Substitutions in a minibinder against ribosome-binding factor A

The target is ribosome-binding factor A from Pseudomonadota: MRSQRQLKVGEALRHALSGLFQRGDIPWPKGFVVPMITISEVTMSPDLRNATVYFLAMGGEGGDATQRVLSKIAGFFRHELAHAVKLRYVPNLVFEADTSLEYADNIERILSDPIVSKDLEMDENISLDPEEDI

The starting binder, our first reference, is: SDAAAFRQLRRLFARYQRIFNEYMRAMRAGEENIPVAREFLRQLHRLYRDLERYAERHPVFAGMAVGVMMYVAVVITNAQDALQYHEEKAAAQ

Structure prediction before any mutation:
Amino acid sequence: MRSQRQLKVGEALRHALSGLFQRGDIPWPKGFVVPMITISEVTMSPDLRNATVYFLAMGGEGGDATQRVLSKIAGFFRHELAHAVKLRYVPNLVFEADTSLEYADNIERILSDPIVSKDLEMDENISLDPEEDI
Amino acid sequence: SDAAAFRQLRRLFARYQRIFNEYMRAMRAGEENIPVAREFLRQLHRLYRDLERYAERHPVFAGMAVGVMMYVAVVITNAQDALQYHEEKAAAQ
Repeated sequence: MRSQRQLKVGEALRHALSGLFQRGDIPWPKGFVVPMITISEVTMSPDLRNATVYFLAMGGEGGDATQRVLSKIAGFFRHELAHAVKLRYVPNLVFEADTSLEYADNIERILSDPIVSKDLEMDENISLDPEEDI
Repeated sequence: SDAAAFRQLRRLFARYQRIFNEYMRAMRAGEENIPVAREFLRQLHRLYRDLERYAERHPVFAGMAVGVMMYVAVVITNAQDALQYHEEKAAAQ
């Protein structure tokens, strides 16, 4: 059960974070394959001092690896939020992978798998059977 | 054939990957946020429509195509929100 204040602040942070993730100066660790990151929800603690940031990661090294990286660079986002929103207290950020689209993640894996792609290419050779060309 | 239909779906998903890679390249190169986001959204909306048409034409793989569309729709919503954020910042100048 969240207050209207918690809901309004959470949405303001979600909105600002969505914009901040569209920046080229995010200090990603060297060698990290950056996924497409979507901020799906931000939930606030009752005292507004902690924000749980739910995110979707598509591609790259997956949600668990992305969560670890975001935790390491959370200070960058907290610092930028201090300039992006007007809050008395900039909350501590905790990043959690949002698994609500697991079905879509499985489809992405299937469509991106080189082994699956290779099997379909071999099937094309089989499809050259004259009986199936019609 | 089912194989040809699946290859077509894979090509549509590959287009998403290219759209995303160009978006990331542009951001890392320091290109302006608003034009970058607008081009990203333009390409995603076109991809979404192409996936819709694919799902209509290929019932065997329609479920997969709809799954990709759901993912693309979430990305579109987030990108629209990010674009609005940057437009608001620019207007406050």

Every structure and change in binding described here is a computational prediction, not an experimental observation.

In the binder's third helix, Tyr71 rests against the target's Met58, Leu101 and Ala104 and hydrogen-bonds to Asp105 and the Ala57 backbone. Could Tyr71→Asn weaken the interaction? Yes, the prediction is much weaker, and the model cannot place the binder reliably. Asparagine is probably too short and polar to replace a ring that both covers hydrophobic surface and reaches polar partners.

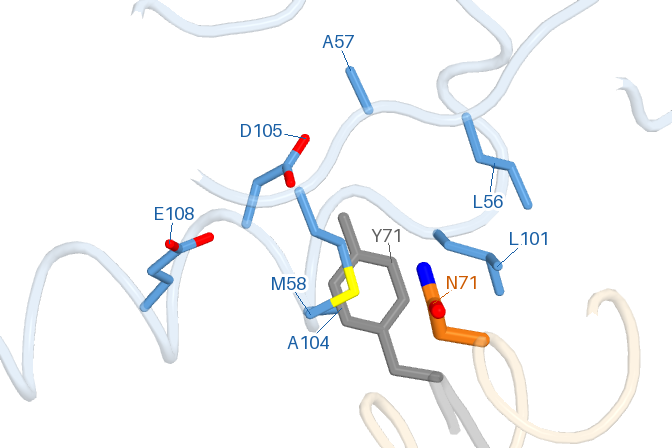
Tyr71→Asn near target Met58, Leu101, Ala104 and Asp105, with the old side chain gray, the new one orange and target residues blue. In every panel, a dashed line is a polar contact in that particular model; the text counts only contacts that most of the models share.

Phe13, in the binder's first helix, lies against target Glu108 and Leu111. Is Phe13→His better, worse or a tie? Better, by the model's estimate. Histidine keeps those contacts, touches target Ser112 and hydrogen-bonds to Glu108. A ring with polar nitrogens seems well suited to this border between greasy and charged surface. This design becomes the reference.

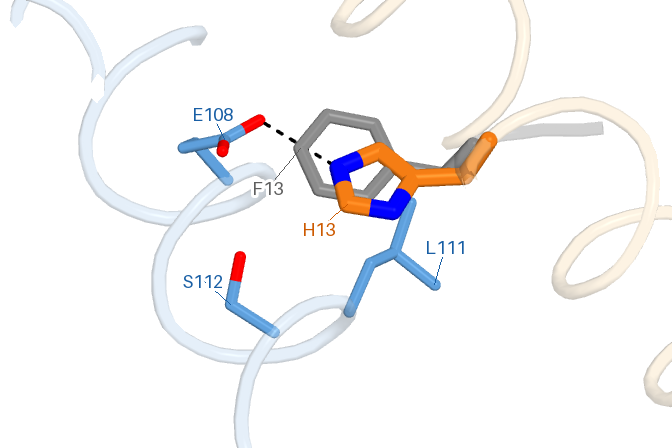
Phe13→His beside target Glu108, Leu111 and Ser112.

Also in the first helix, Ala3 has no lasting target contact, while Phe6 meets target Leu111 and Leu128. Where does a design with Ala3→Met and Phe6→Lys stand? Far behind the reference in predicted binding, with no dependable docking arrangement. Putting a charge against leucines is a plausible cause, though the pair does not separate the two effects.

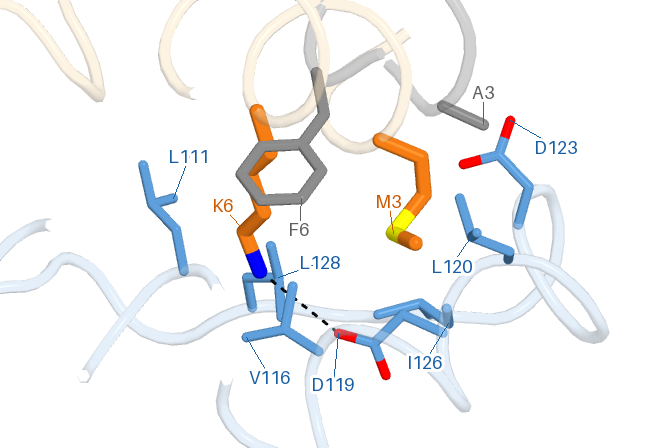
Phe6→Lys and Ala3→Met, with target residues including Leu111, Leu120 and Leu128.

Lys89, late in the binder's third helix, only grazes target His83. Does Lys89→Val bind more tightly? No, it is predicted to bind much less tightly. Valine makes no persistent contact, and other parts of the interface rearrange: binder Asn78 gains a hydrogen bond to target Ser18 as binder Asp81 loses one, and binder Met24 leaves target Val34. Valine's poor fit to helices might contribute, but the local contacts do not explain so large a loss.

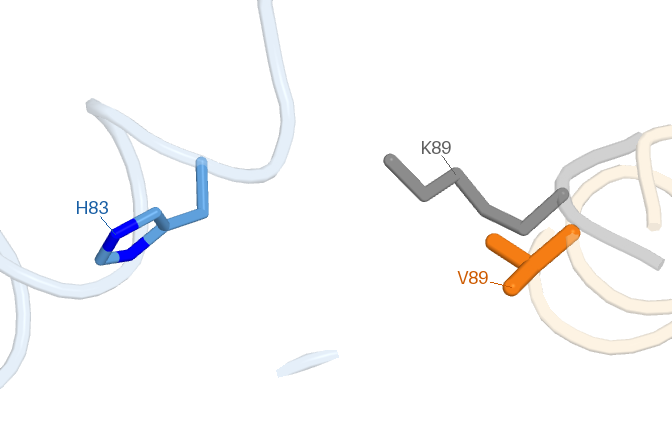
Lys89→Val near target His83.

Val74, in the middle of that helix, sits against the target's strand residues Thr38 and Leu56. Does Val74→Ala gain or lose affinity? Neither; predicted affinity is about the same. Alanine only brushes those residues, suggesting that valine's extra bulk contributes little. The reference keeps valine.

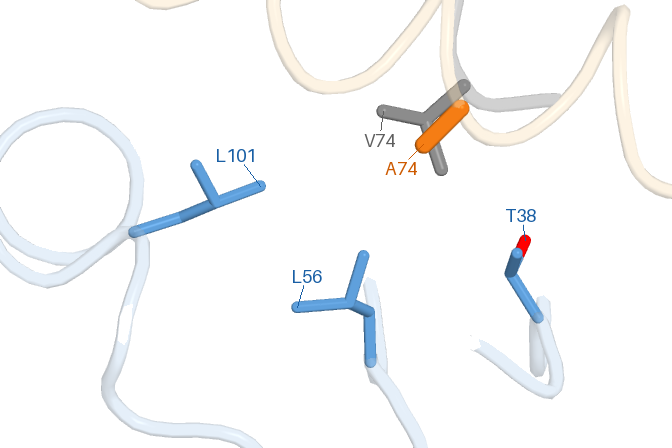
Val74→Ala with target Thr38, Leu56 and Leu101.

Met64, early in the third helix, nestles against target Ile107, Ile110 and Leu111. Could Met64→Ala weaken the interaction? Yes, it likely weakens it greatly, and the computed binding position becomes uncertain. A methyl group presumably cannot fill the space that the long, flexible methionine occupies on this hydrophobic helix face.

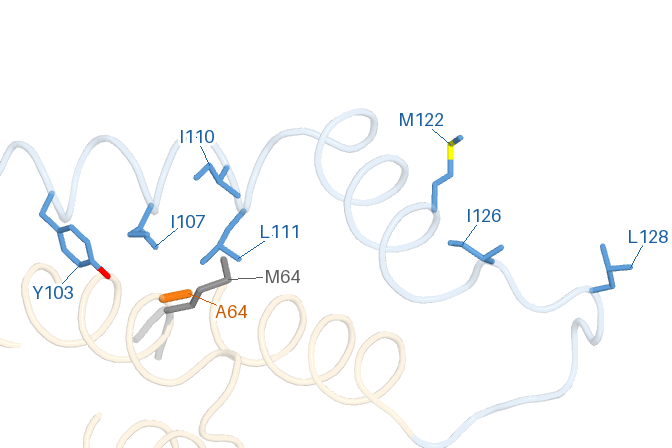
Met64→Ala by target Ile107, Ile110 and Leu111.

Binder Phe6 contacts target Leu111 and Leu128, and Ala82, in the third helix, lightly touches target Ser18, Gly19 and Gln22. Is Phe6→Ile with Ala82→Asn better, worse or a tie? Much worse in the prediction, which yields no trustworthy complex. Isoleucine may cover the leucines poorly, or asparagine may crowd the target's helix. Either or both could be responsible.

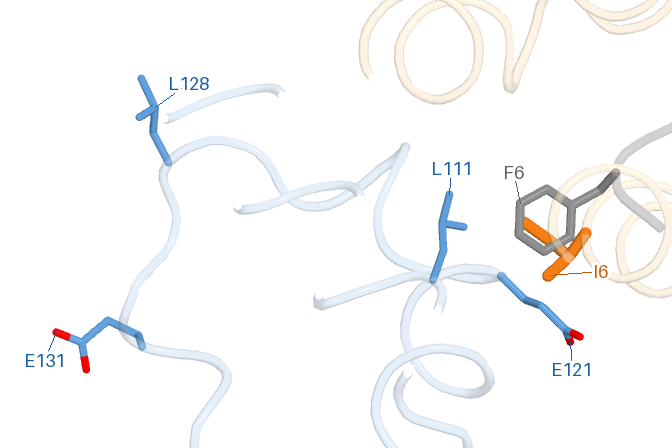
Phe6→Ile with target Leu111, Glu121, Leu128 and Glu131.

Where does Phe6→Leu alone stand, replacing the ring that meets those same target leucines? Far behind the reference, the model says. Leu6 holds no steady contact with the target. Hydrophobicity alone seems insufficient here, and the reach and flat face of phenylalanine probably matter, which would also fit the lysine and isoleucine designs.

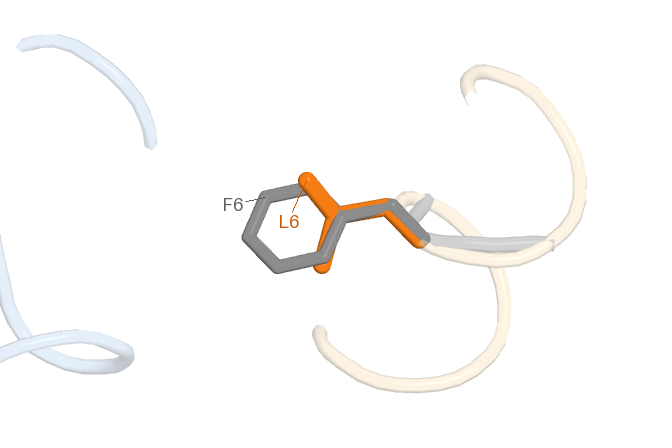
Phe6→Leu with the old binder laid onto the new pose, where no target residue is close enough to draw.

Phe20, in the binder's first helix, leans on target Pro35 and Met36, while Phe61, in a loop, has no regular target partner. Does Phe20→Trp with Phe61→Val bind more tightly? No, less tightly, as modelled. Tryptophan keeps the same partners and valine finds none. Binder Tyr23 and Ala82 gain interactions with target Gln22, but binder Met24, Asn33 and His86 lose contacts. The larger ring may displace its neighbors, or the smaller loop residue may loosen the binder's fold.

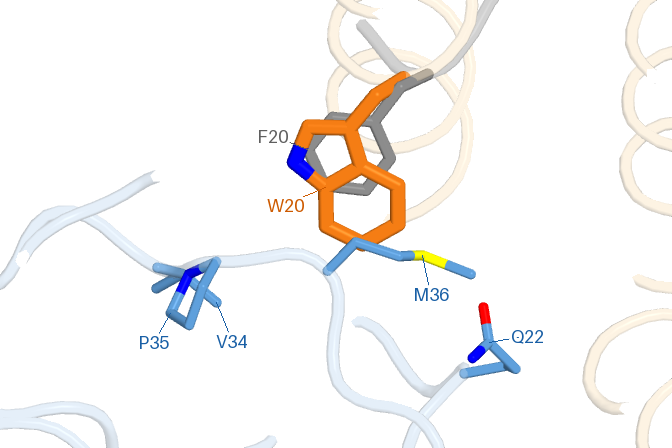
Phe20→Trp near target Gln22, Val34, Pro35 and Met36.

The binder's Val36, in its second helix, just skims target Gln22. Does Val36→Ala gain or lose affinity? It loses a great deal of predicted affinity. Alanine has no stable target contact, binder Met27 and Asn33 lose interactions with Gln22, and binder Met24 leaves target Val34. New contacts, including binder Arg28 against target Gly24, apparently do not compensate. Valine may brace this end of the binder so that its neighbors can engage.

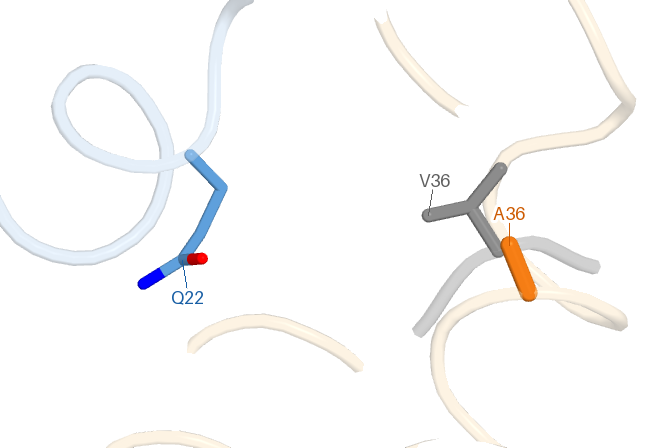
Binder Val36→Ala near target Gln22.

Glu88, late in the binder's third helix, hydrogen-bonds to target His15, while binder Phe6 meets target Leu111 and Leu128. Could Phe6→Leu with Glu88→Lys weaken the interaction? Yes, severely in the model, which settles on no convincing placement. Phe6→Leu already causes a large predicted loss alone, so this design says little about the lysine.

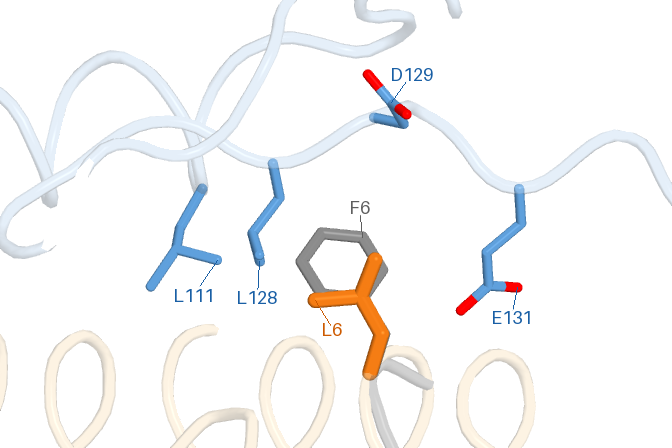
Phe6→Leu with the variant laid onto the earlier design's pose, near target Leu111 and Leu128.

Ala3, near the binder's N-terminus, has no consistent contact with the target. Is Ala3→Arg better, worse or a tie? A predicted tie, so the reference stays. Arginine finds no lasting partner either. Room for such a large side chain hints that Lys6 was the greater problem in the earlier pair with Met3.

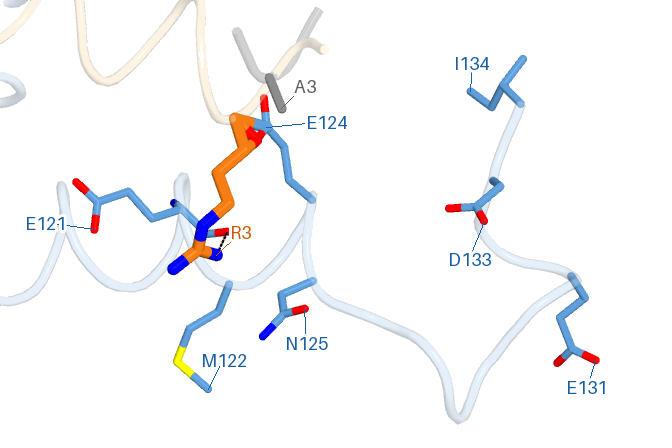
Ala3→Arg with target residues including Glu121, Glu124, Glu131 and Asp133.

Where does Glu88→Lys alone stand, replacing the carboxylate that bonds to target His15? Far behind the reference in computed binding. Lysine does not hold on to the target, and nearby binder Asp81 loses its hydrogen bonds to target His15 and Ser18, although binder Ala82 moves against Gln22. Lysine cannot accept a hydrogen bond as glutamate does, and its charge probably sits poorly near target His15 and Arg14.

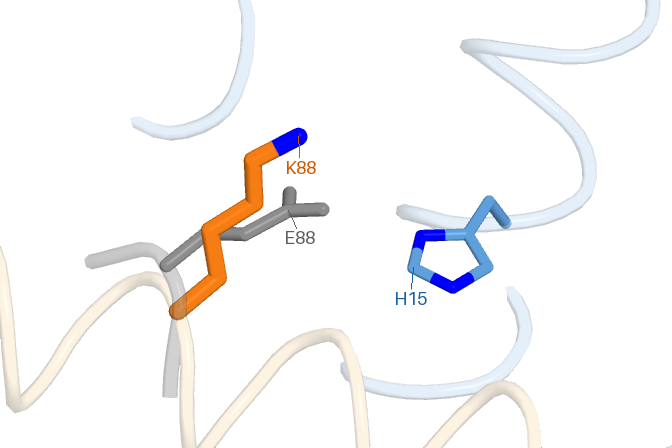
Glu88→Lys beside target His15.

In the binder's third helix, Gly67 makes only glancing contact with target Tyr103, Ala104 and Ile107, and Asn78 rests on target Thr38. Does Gly67→Trp with Asn78→His bind more tightly? Yes, it is predicted to bind much more tightly. Trp67 lies against target Leu101, Tyr103 and Ile107, and His78 meets target Met36. The binder shifts as well: its Phe20 trades target Pro35 for Met58 and Gly59, its Gln17 hydrogen-bonds to target Glu108, and its Tyr23 and Met24 leave target Gln22 and Val34. Tryptophan plausibly fills hydrophobic space that glycine left empty, but neither substitution is tested alone, so the credit is shared. Both are carried into the new reference.

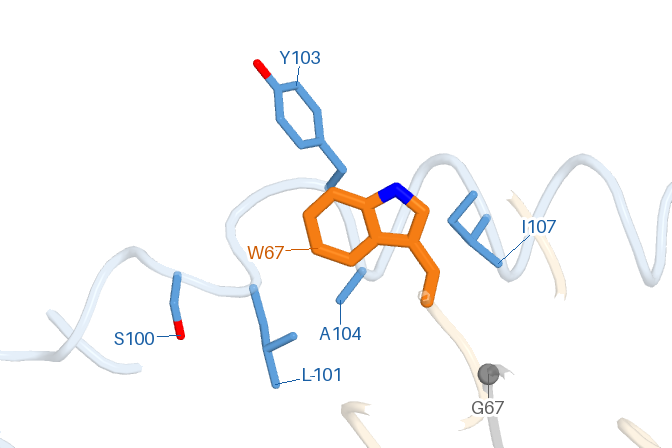
Gly67→Trp among target Leu101, Tyr103, Ala104 and Ile107.

Arg57, in the binder's second helix, has no enduring target contact. Does Arg57→Lys gain or lose affinity? Neither; affinity is expected to be conserved. Lysine also stays unengaged and preserves the positive charge, so there is little reason for a difference. Arginine remains.

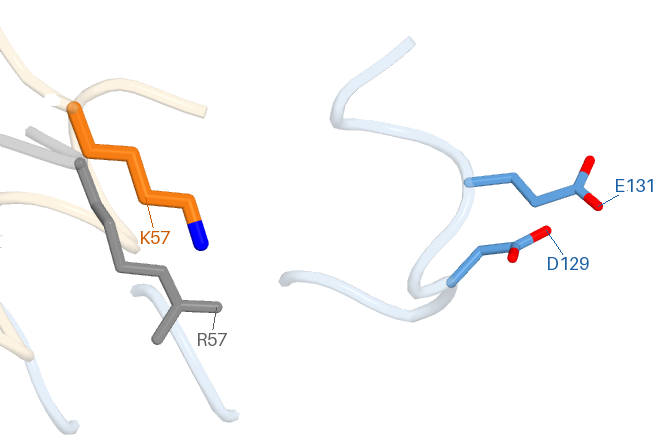
Arg57→Lys near target Asp129 and Glu131.

Arg11, in the binder's first helix, brushes target Glu132, and binder His78 sits against target Met36. Could Arg11→Asn with His78→Asp weaken the interaction? Yes, it likely weakens it sharply, and the modelled arrangement is unreliable. A carboxylate may be costly to bury beside methionine where neutral asparagine and histidine are accommodated, but losing arginine's attraction to the target's acidic tail could contribute too.

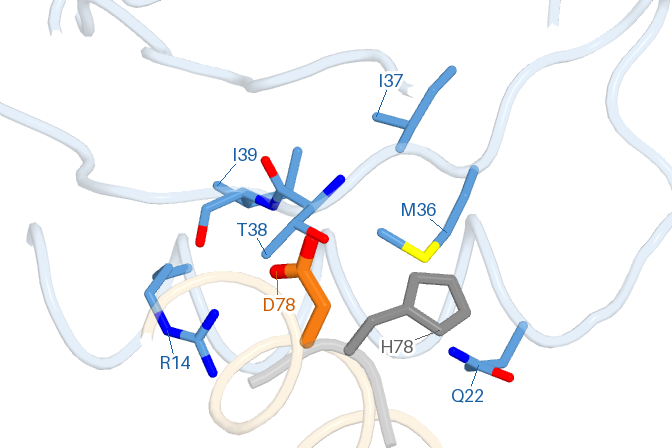
His78→Asp with the variant laid onto the earlier design's pose, near target Met36, Ile37 and Thr38.

In the first helix, Arg7 grazes target Leu120, Asp123 and Ser127, while Gln17 hydrogen-bonds to target Glu108. Is Arg7→Lys with Gln17→Trp better, worse or a tie? A tie, as computed, and neither is kept. Lysine has no firm contact, while tryptophan both bonds to Glu108 and lies against it. Its ring NH probably stands in for glutamine's amide, though the substitutions could also offset each other.

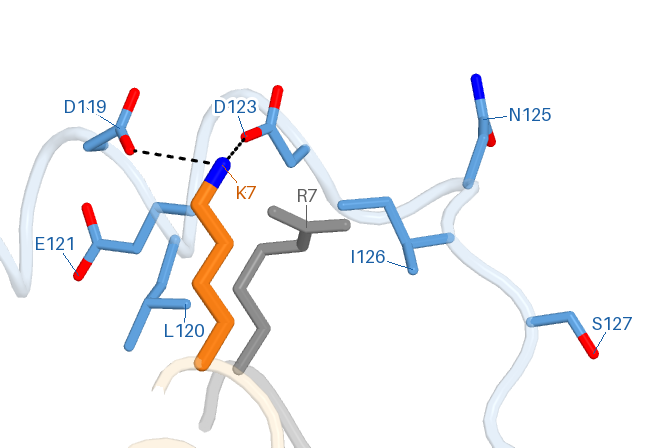
Arg7→Lys near target Leu120, Asp123 and Ser127.

The best design carries Phe13→His, Gly67→Trp and Asn78→His, has a confidently modelled interface, and is predicted to bind far better than the start: SDAAAFRQLRRLHARYQRIFNEYMRAMRAGEENIPVAREFLRQLHRLYRDLERYAERHPVFAGMAVWVMMYVAVVITHAQDALQYHEEKAAAQ

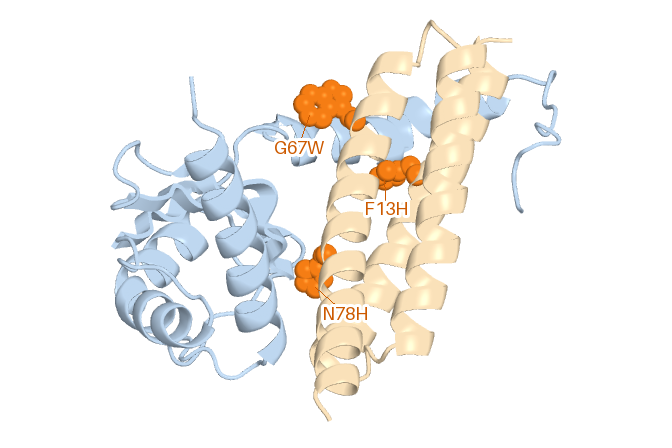
The final complex, with the target pale blue, the binder pale orange and side chains that differ from the start as orange spheres.

The predictions favor large hydrophobic side chains along the target surface from Leu101 to Leu111. On the binder, that means phenylalanine at 6, methionine at 64 and tyrosine at 71, which also reaches target Met58. Tryptophan at 67 extends this coverage, and is favored in combination with histidine at 78, which joins binder Phe20 against target Met36.

At the polar edges, the model prefers hydrogen-bond donors facing target Glu108, as binder His13 and Gln17 provide. It favors acidic groups toward the target's first helix, where binder Asp81 forms a salt bridge with Arg14 and binder Glu88 bonds to His15.

The predictions argue against shrinking binder positions 6, 64 or 71, against reversing the charge at 88 and, less certainly, against aspartate at 78. Binder Val36 and Lys89 also look worth keeping despite their slight direct contact, whereas positions 3, 57 and 74 tolerate the single substitutions tried with little change in predicted binding.